# Shaping an antibody against a HicA family toxin

The target was a bacterial HicA family toxin from a type II toxin-antitoxin system.

Target sequence: MRIRNLIAQLEDAGFVLVRTRGDHRIYEYRDATDHHLIAEVTIAGHDPDNAPPYLIREVRDAIEAAGGTWED

Starting antibody Fv, numbered sequentially along each chain: VH: QVQLQQSGPRLVRPSQTLSLTCAISGDSVSADYVSWSWIRQSPSRGLEWLGRTWYVFEWDNDYAVSVKSRITVNPDTSRNQFTLQLNSVTPEDTALYYCARELETPSEPDYYIDYWGQGTLVTVSS VL: QSALTQPASVSGSPGQSITISCTGTSSDVGELNYVSWYQQHPDKAPKVLLYEDSKRASGVSSRFSGSKSGNTASLTISGLQAEDQADYHCSSPGRSNVLVFGGGTKLTVL

Co-folded model of the target and the binder:
């Protein structure tokens, strides 16, 4: 699975890129009403790179914490 | 206990495909938080990690840059094993080949090998 | 050329302590991550001693300890014994989810 596929899953779940620090991209999901932070995940690496197992699991956990559904 | 049993031919001619099999007992090839890898060892290069296969929602692979164009590591869930295929071999591919189980951690990239196969010496010669 | 640098050989006398270093030296490694250490006796497969820099694998003597400072990891063997004579390899994750090894260190017990 490529990093770009993980990012597509995050974006489909309503996560937004809020900061970039080097090759680290920080995605946040916030409450639609009061904008408090519900979930956050940092994506290390570049879009064509293969995602490591831990990051795939972190993205799934973040999507589930936001009330989303992980799509295979 | 996990055990890894290797099999495959020990002599391969140049330009052919090197194929090895690793049978797993005491674990599943699709187990969580593990990866299944091949490592080779030669006097000139020492230990050289070649690649792995792993399952998180789908099967995936990682390969060393030096062999990425020639290597395939495949799982076989029905036989609970995984294979190495290395295409277009030369005498420089002569080595002692190991299969291995790798463990990963949930929060950091940490890969270490907790079980090794017995090793298979493969000679690439005319 | 190995992505991690180890001394080619070290030696020590029974009862003494020795230390083997492992330093990140390749752009393929980047910043040195968690290091694991393997012991390999002649004609045998390697066996894990330490993982996550300093954690001992099951059944490994407390004479084996590990540390990391900056870009250098160290394996220390205290109370050196004849059966500690072996090759020792360090390993760490590299870039793009690969695993890399050091060149290996031959320990001689004199």
């Amino acid at each position: 699975m490529r990093i770009r596929n993980l990012i597509a899953q995050l974006e489909d779940a309503g996560f937004v890129l809020v900061r970039t620090r080097g090759d680290h991209r920080i995605y946040e999901y916030r409450d639609a009403t009061d904008h408090h932070l519900i979930a956050e995940v940092t994506i290390a690496g570049h879009d064509p790179d293969n995602a490591p197992p831990y990051l795939i699991r972190e993205v799934r956990d973040a999507i589930e914490a936001a009330g989303g559904t992980w799509e295979d | 206990q996990v055990q890894l049993q290797q099999s495959g031919p020990r002599l391969v001619r140049p330009s052919q495909t090197l194929s090895l099999t690793c049978a797993i007992s005491g674990d599943s090839v699709s187990a969580d938080y593990v990866s299944w890898s091949w490592i080779r060892q030669s006097p000139s290069r020492g230990l050289e990690w070649l690649g792995r296969t792993w399952y998180v929602f789908e099967w995936d692979n990682d390969y060393a840059v030096s062999v990425k164009s020639r290597i395939t590591v495949n799982p076989d869930t029905s036989r609970n094993q995984f294979t190495l295929q290395l295409n277009s071999v030369t005498p420089e591919d002569t080595a002692l080949y190991y299969c291995a189980r790798e463990l990963e951690t949930p929060s950091e990239p940490d890969y270490y090998i907790d079980y090794w196969g017995q090793g298979t010496l493969v000679t690439v010669s005319s | 050329q190995s992505a991690l640098t180890q001394p080619a050989s070290v030696s020590g006398s029974p009862g003494q302590s020795i230390t083997i270093s492992c330093t990140g030296t390749s752009s393929d490694v980047g910043e040195l991550n968690y290091v694991s250490w393997y012991q390999q006796h002649p004609d045998k497969a390697p066996k894990v001693l330490l993982y996550e820099d300093s954690k001992r694998a099951s059944g490994v003597s407390s004479r084996f300890s590990g540390s990391k400072s900056g870009n250098t990891a160290s394996l220390t063997i205290s109370g050196l014994q004849a059966e500690d004579q072996a090759d020792y390899h360090c390993s760490s994750p590299g870039r793009s989810n690969v695993l890399v090894f050091g060149g290996g260190t031959k320990l001689t017990v004199l």

Every structure and binding effect described here was computed, not measured.

## The heavy chain along the target's helix

The first candidate combined heavy Tyr33Asn and Pro109Lys, replacing residues that lay against the target's Arg57 and Tyr54, respectively. It scored below the starting design. The antibody could no longer be placed reliably on the target, so the cause was unclear, though losing two ring-shaped packing surfaces was a plausible cost.

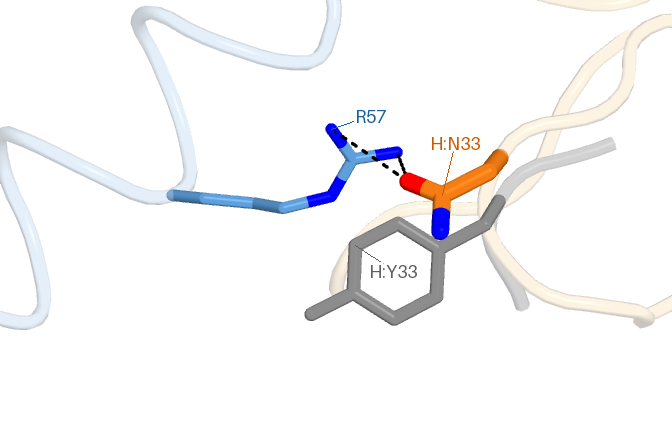
Heavy Tyr33Asn beside target Arg57, with the old side chain in gray, the new one in orange and the target in blue. Throughout, dashed lines are the polar contacts of just the one model drawn; only those that persist from model to model count as bonds in the text.

Heavy Phe57Gly removed a ring that touched the target's Ile56, Arg60 and Trp70. This swap was predicted to impair binding, and it left the complex uncertain. Glycine probably left that patch uncovered and may have loosened the CDR-H2 loop.

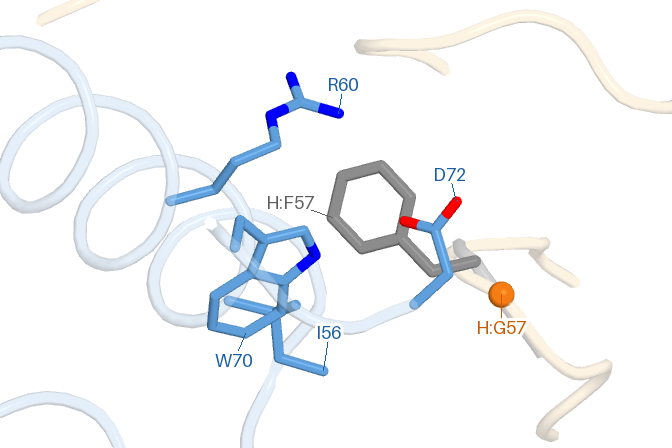
Heavy Phe57Gly with target Ile56, Arg60, Trp70 and Asp72.

Next came heavy Tyr33Leu with Glu104Asp. The tyrosine rested on target Arg57, while the glutamate formed a salt bridge to that arginine and touched target Pro53. The pair scored below the starting design. No dependable pose emerged, but a leucine and a shorter acid may have held the arginine less well.

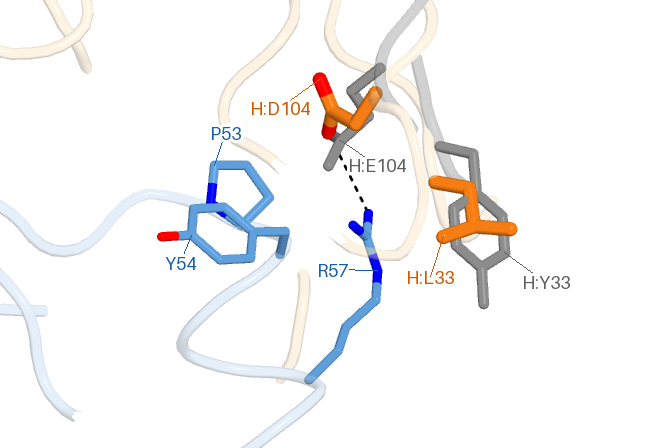
Heavy Tyr33Leu and Glu104Asp near target Pro53, Tyr54 and Arg57.

Heavy Phe57Val put a small, branched side chain where the ring had met target Ile56, Arg60 and Trp70. It was predicted to improve binding and became the running best. Valine kept those partners, suggesting that a compact hydrophobic group was enough. Elsewhere, heavy Asp32 gained a salt bridge to target Arg57, while heavy Asn61 and Asp62 lost hydrogen bonds to target Asn50.

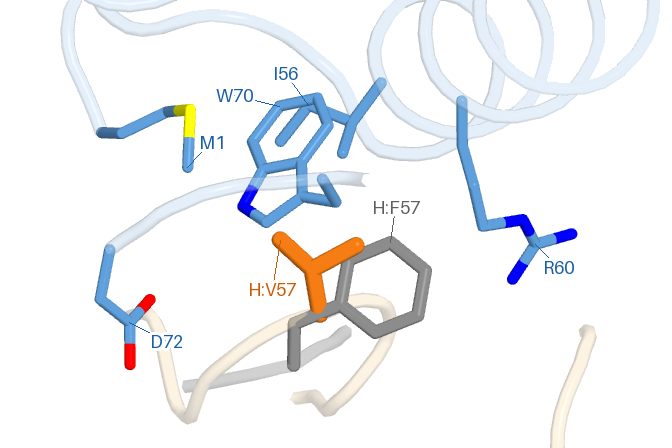
Heavy Phe57Val among target Met1, Ile56, Arg60 and Trp70.

## CDR-H2 and the surface around target Ile56

Heavy Trp54Tyr, Asp60Thr and Glu104Asp arrived together. The tryptophan covered target Pro53 and Ile56, the aspartate hydrogen-bonded to the backbone of target Met1, and the glutamate paired with target Arg57. The candidate scored below the running best. Tyrosine kept the same partners and the salt bridge survived, but threonine only grazed Met1. Heavy Val56 also lost target Pro53, and heavy Val57 lost target Ile56. The missing bond and thinner packing may have outweighed gains elsewhere.

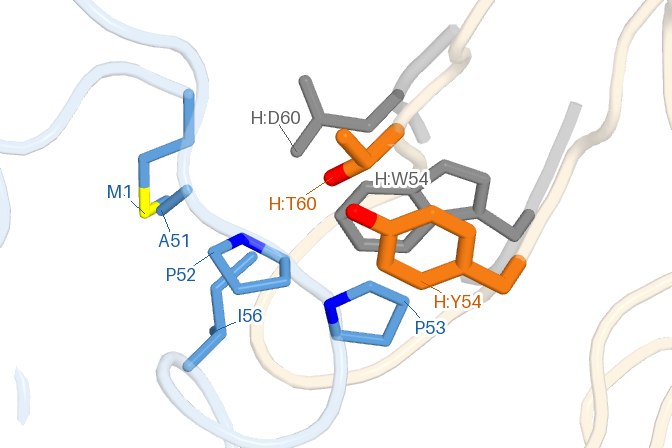
Heavy Trp54Tyr and Asp60Thr with target Met1, Pro53 and Ile56.

Heavy Val57Ile added one carbon to the side chain facing target Ile56, Arg60 and Trp70. That was predicted to impair binding. Isoleucine retained those neighbors and even reached target Met1, so the contacts did not explain the result.

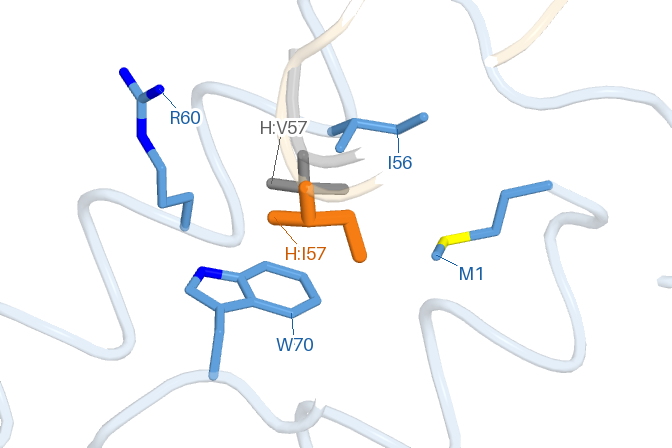
Heavy Val57Ile beside target Met1, Ile56, Arg60 and Trp70.

Another candidate joined heavy Trp54Ile to light Asn97His. The tryptophan lay over target Pro53 and Ile56, and the asparagine touched target Pro52 while hydrogen-bonding to the backbone of target Asn50. It scored far below the running best, with no trustworthy model of the complex. Losing tryptophan's broad face could have mattered, although the histidine might equally have been responsible.

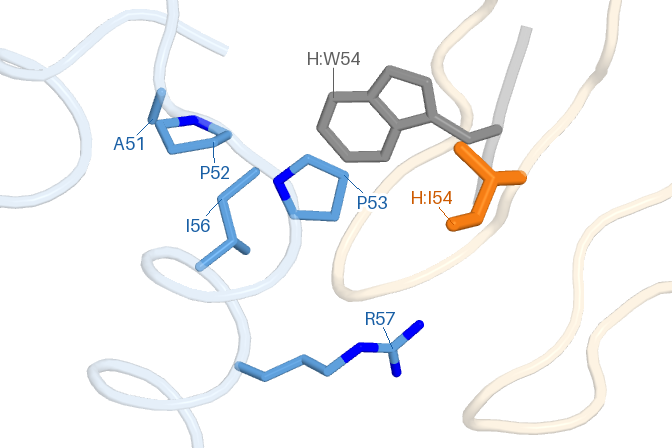
Heavy Trp54Ile near target Pro52, Pro53, Ile56 and Arg57.

Heavy Tyr33Thr, Val56Tyr and Val57Gly redistributed bulk along the target's helix. Tyr33 had met target Arg57; Val56 had met target Pro53, Ile56 and Arg57; and Val57 had met target Ile56, Arg60 and Trp70. Together the swaps were predicted to impair binding severely. The pose was unresolved, but glycine at heavy 57 had already fared poorly alone, and a tyrosine next door may have crowded the helix.

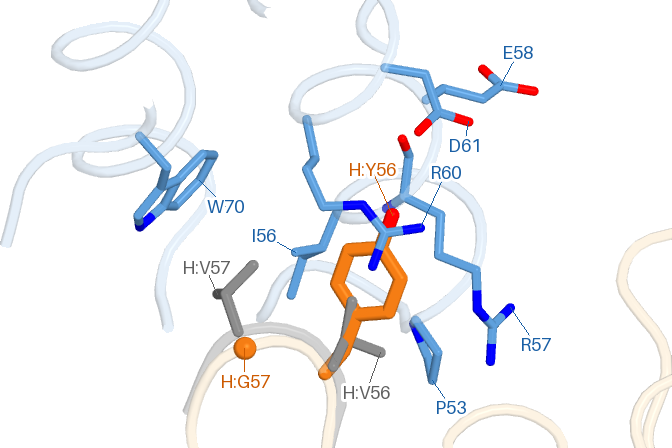
Heavy Val56Tyr and Val57Gly, laid onto the earlier design's pose, with target Pro53, Ile56, Arg57, Arg60 and Trp70.

## Facing target Arg57, Tyr54 and Met1

Heavy Tyr33Phe removed the hydroxyl from the ring against target Arg57, while heavy Pro109Leu changed the residue against target Tyr54. This candidate scored above the running best, and both swaps were carried forward. Each new residue kept its partner. Heavy Glu108 gained a salt bridge to Arg57, heavy Glu104 returned to target Pro53, and heavy Asp62 regained its hydrogen bond to target Asn50 as light Asn97 lost its own. A flat ring can lie along an arginine without a hydroxyl, which may explain why phenylalanine fitted, but neither swap could be credited separately.

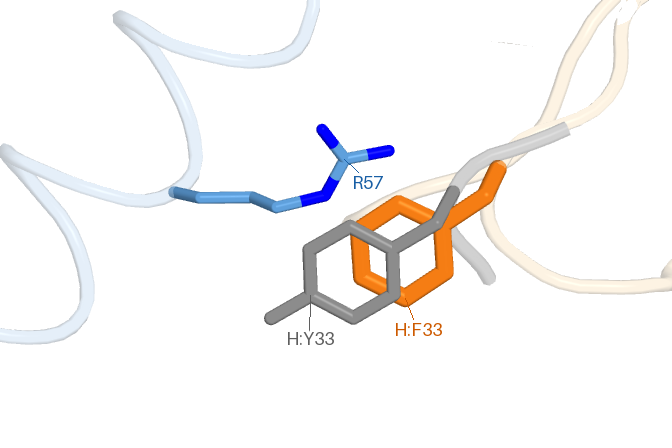
Heavy Tyr33Phe beside target Arg57.

Heavy Asp60Gly and Leu109Gly stripped away the side chains that bonded to the backbone of target Met1 and leaned on target Tyr54. The result scored far below the running best. Gly60 made no lasting contact, Gly109 only brushed Tyr54, and other contacts slipped away. Heavy Glu108 also sat close to the target's Glu58, so repulsion between acids may have compounded the loss of grip.

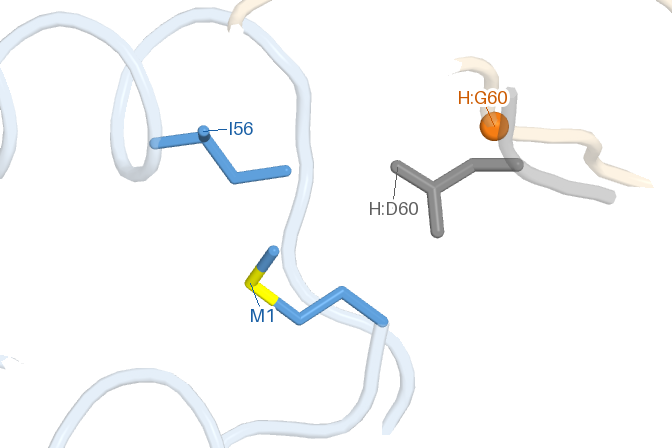
Heavy Asp60Gly with target Met1 and Ile56.

In the next candidate, heavy Ser35Leu changed a residue with no stable target contact, and heavy Glu58Phe changed one resting on target Met1. The pair was predicted to improve binding and became the running best. Phe58 spanned target Met1, Ile56 and Trp70, whereas Leu35 only skimmed target Pro53. Heavy Val57 gave up Ile56, and light Asn97 settled against target Asn50. An aromatic ring probably suited this greasy patch better than an acid, although the leucine could also have contributed.

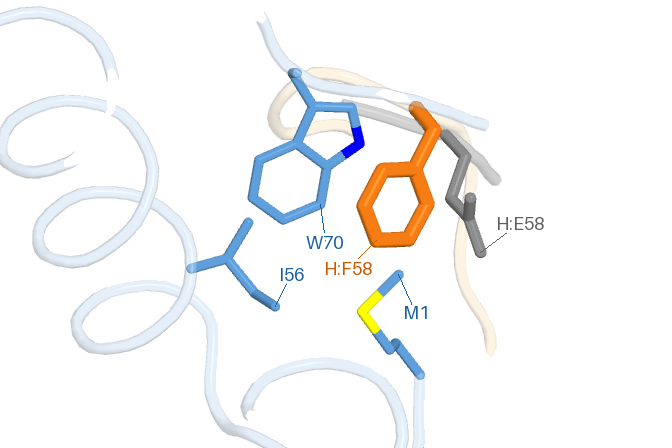
Heavy Glu58Phe among target Met1, Ile56 and Trp70.

## The CDR3 loops around target Pro52

Heavy Asn61Asp and Glu104Val were combined with light Asn97Phe. In the running best, the backbone of Asn61 hydrogen-bonded to target Asn50, Glu104 touched target Pro53 and paired with Arg57, and Asn97 met target Asn50 and Pro52. This candidate scored far below the running best and could not be positioned with confidence. Valine cannot form a salt bridge, which was one likely cost, while the added acid and bulky ring may have brought others.

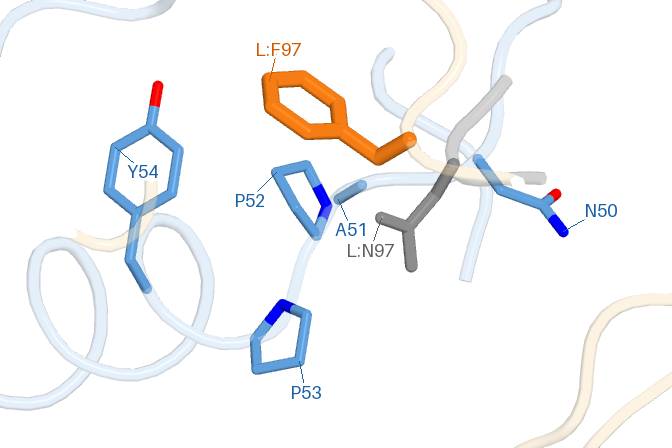
Light Asn97Phe, laid onto the earlier design's pose, with target residues Asn50 through Tyr54.

Heavy Glu108Ala and Leu109Pro came with light Val98Thr. Both heavy residues had touched target Tyr54, Glu108 had also bridged to target Arg57, and Val98 had no regular partner on the target. Scoring above the running best, this candidate took its place. Ala108 still met Tyr54, the restored proline reached both Tyr54 and target Pro52, and Thr98 stayed unengaged. The Glu108 salt bridge was gone, as was some packing by heavy Glu104 and light Asn97, so contacts explained the gain poorly. Perhaps alanine and proline together favored a better-fitting loop shape.

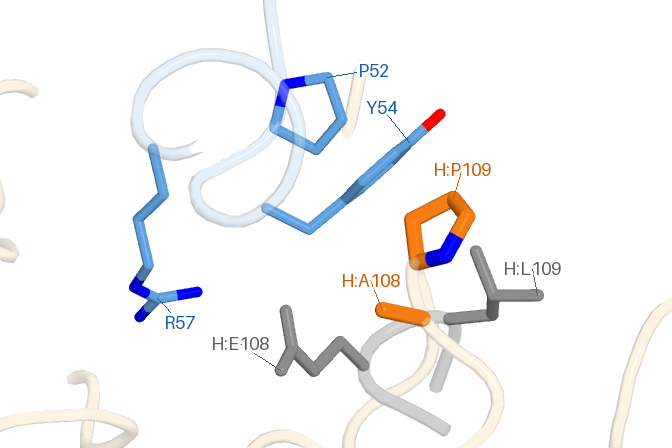
Heavy Glu108Ala and Leu109Pro near target Pro52, Tyr54 and Arg57.

Heavy Phe33Ile and light Asn97Ile replaced residues lying against target Arg57 and Pro52, respectively. They were predicted to impair binding sharply. Light Ile97 still reached Pro52, but heavy Ile33 scarcely met the arginine. Heavy Asn61 and Asp62 lost their hydrogen bonds to target Asn50, and heavy Pro109 lost Pro52. This fitted a preference for an aromatic ring at heavy 33, though that position was never changed alone.

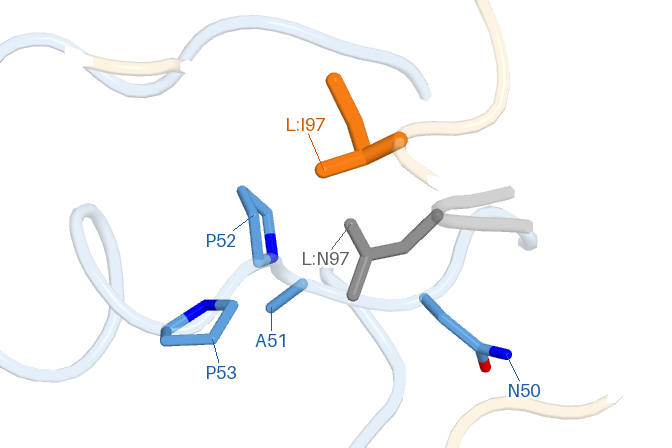
Light Asn97Ile with target Asn50, Ala51, Pro52 and Pro53.

## Target Trp70 and the helix arginines

Heavy Phe58Met exchanged the ring spanning target Met1, Ile56 and Trp70 for a flexible hydrophobic chain. It scored about level with the running best, so phenylalanine stayed. Methionine touched only Met1, but heavy Val57 recovered Ile56, which may have made up the difference.

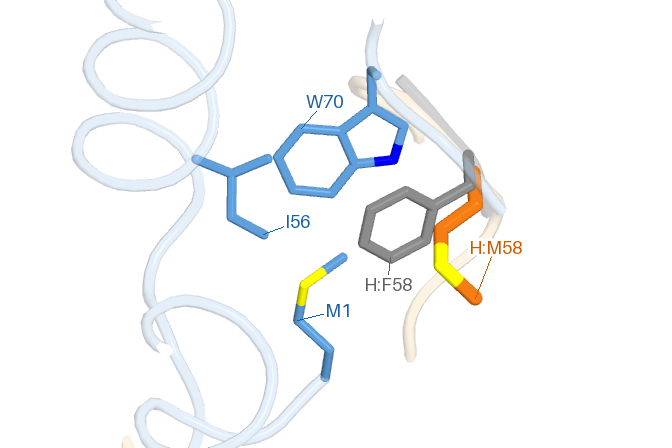
Heavy Phe58Met beside target Met1, Ile56 and Trp70.

Heavy Val57Glu added a charge where valine met target Arg60 and Trp70, while heavy Glu104Gln neutralized the salt-bridge partner of target Arg57. The candidate scored far below the running best, and its placement was uncertain. Losing the charge pair and pushing an acid toward a hydrophobic patch were both plausible penalties, even with Arg60 nearby.

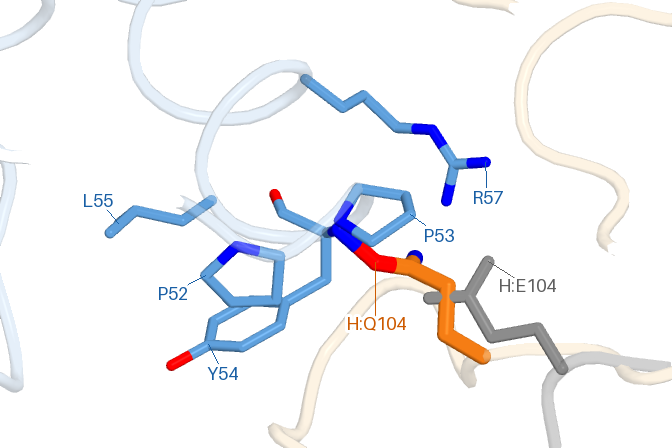
Heavy Glu104Gln near target Pro53, Tyr54 and Arg57.

## The interface as a whole

The best design overall carried heavy Tyr33Phe, Ser35Leu, Phe57Val, Glu58Phe and Glu108Ala, plus light Val98Thr, with heavy 109 back at its original proline. It scored far above the starting design, and its interface was modelled with confidence.

Final sequence: VH: QVQLQQSGPRLVRPSQTLSLTCAISGDSVSADFVLWSWIRQSPSRGLEWLGRTWYVVFWDNDYAVSVKSRITVNPDTSRNQFTLQLNSVTPEDTALYYCARELETPSAPDYYIDYWGQGTLVTVSS VL: QSALTQPASVSGSPGQSITISCTGTSSDVGELNYVSWYQQHPDKAPKVLLYEDSKRASGVSSRFSGSKSGNTASLTISGLQAEDQADYHCSSPGRSNTLVFGGGTKLTVL

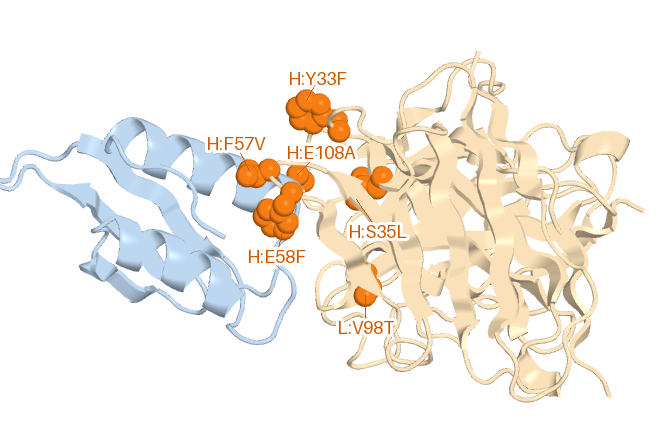
The final complex, with the target in pale blue, the binder in pale orange and side chains that differ from the start as orange spheres.

The predictions favored hydrophobic cover from CDR-H2. Heavy Trp54 and Val56 lay over target Pro53 and Ile56. At heavy 57, facing target Arg60 and Trp70, single swaps gave the clearest lesson: valine did better than phenylalanine, isoleucine or glycine. At heavy 58, beside target Met1, phenylalanine and methionine served about equally.

Around target Arg57, the favored arrangement was an aromatic ring at heavy 33 and glutamate at heavy 104, with no need for another acid at heavy 108. Heavy Ala108 and Pro109 sufficed against target Tyr54. The target's loops took polar partners: heavy Asp60 at the Met1 backbone, heavy Asn61 and Asp62 at Asn50, and light Asn97 beside Pro52.

The predictions argued against glycine at heavy 57, 60 or 109, a nonaromatic residue at heavy 33, and replacing heavy Trp54, heavy Glu104 or light Asn97. Most of those warnings came from combined swaps, so they were less certain for any one position than for the combinations tried.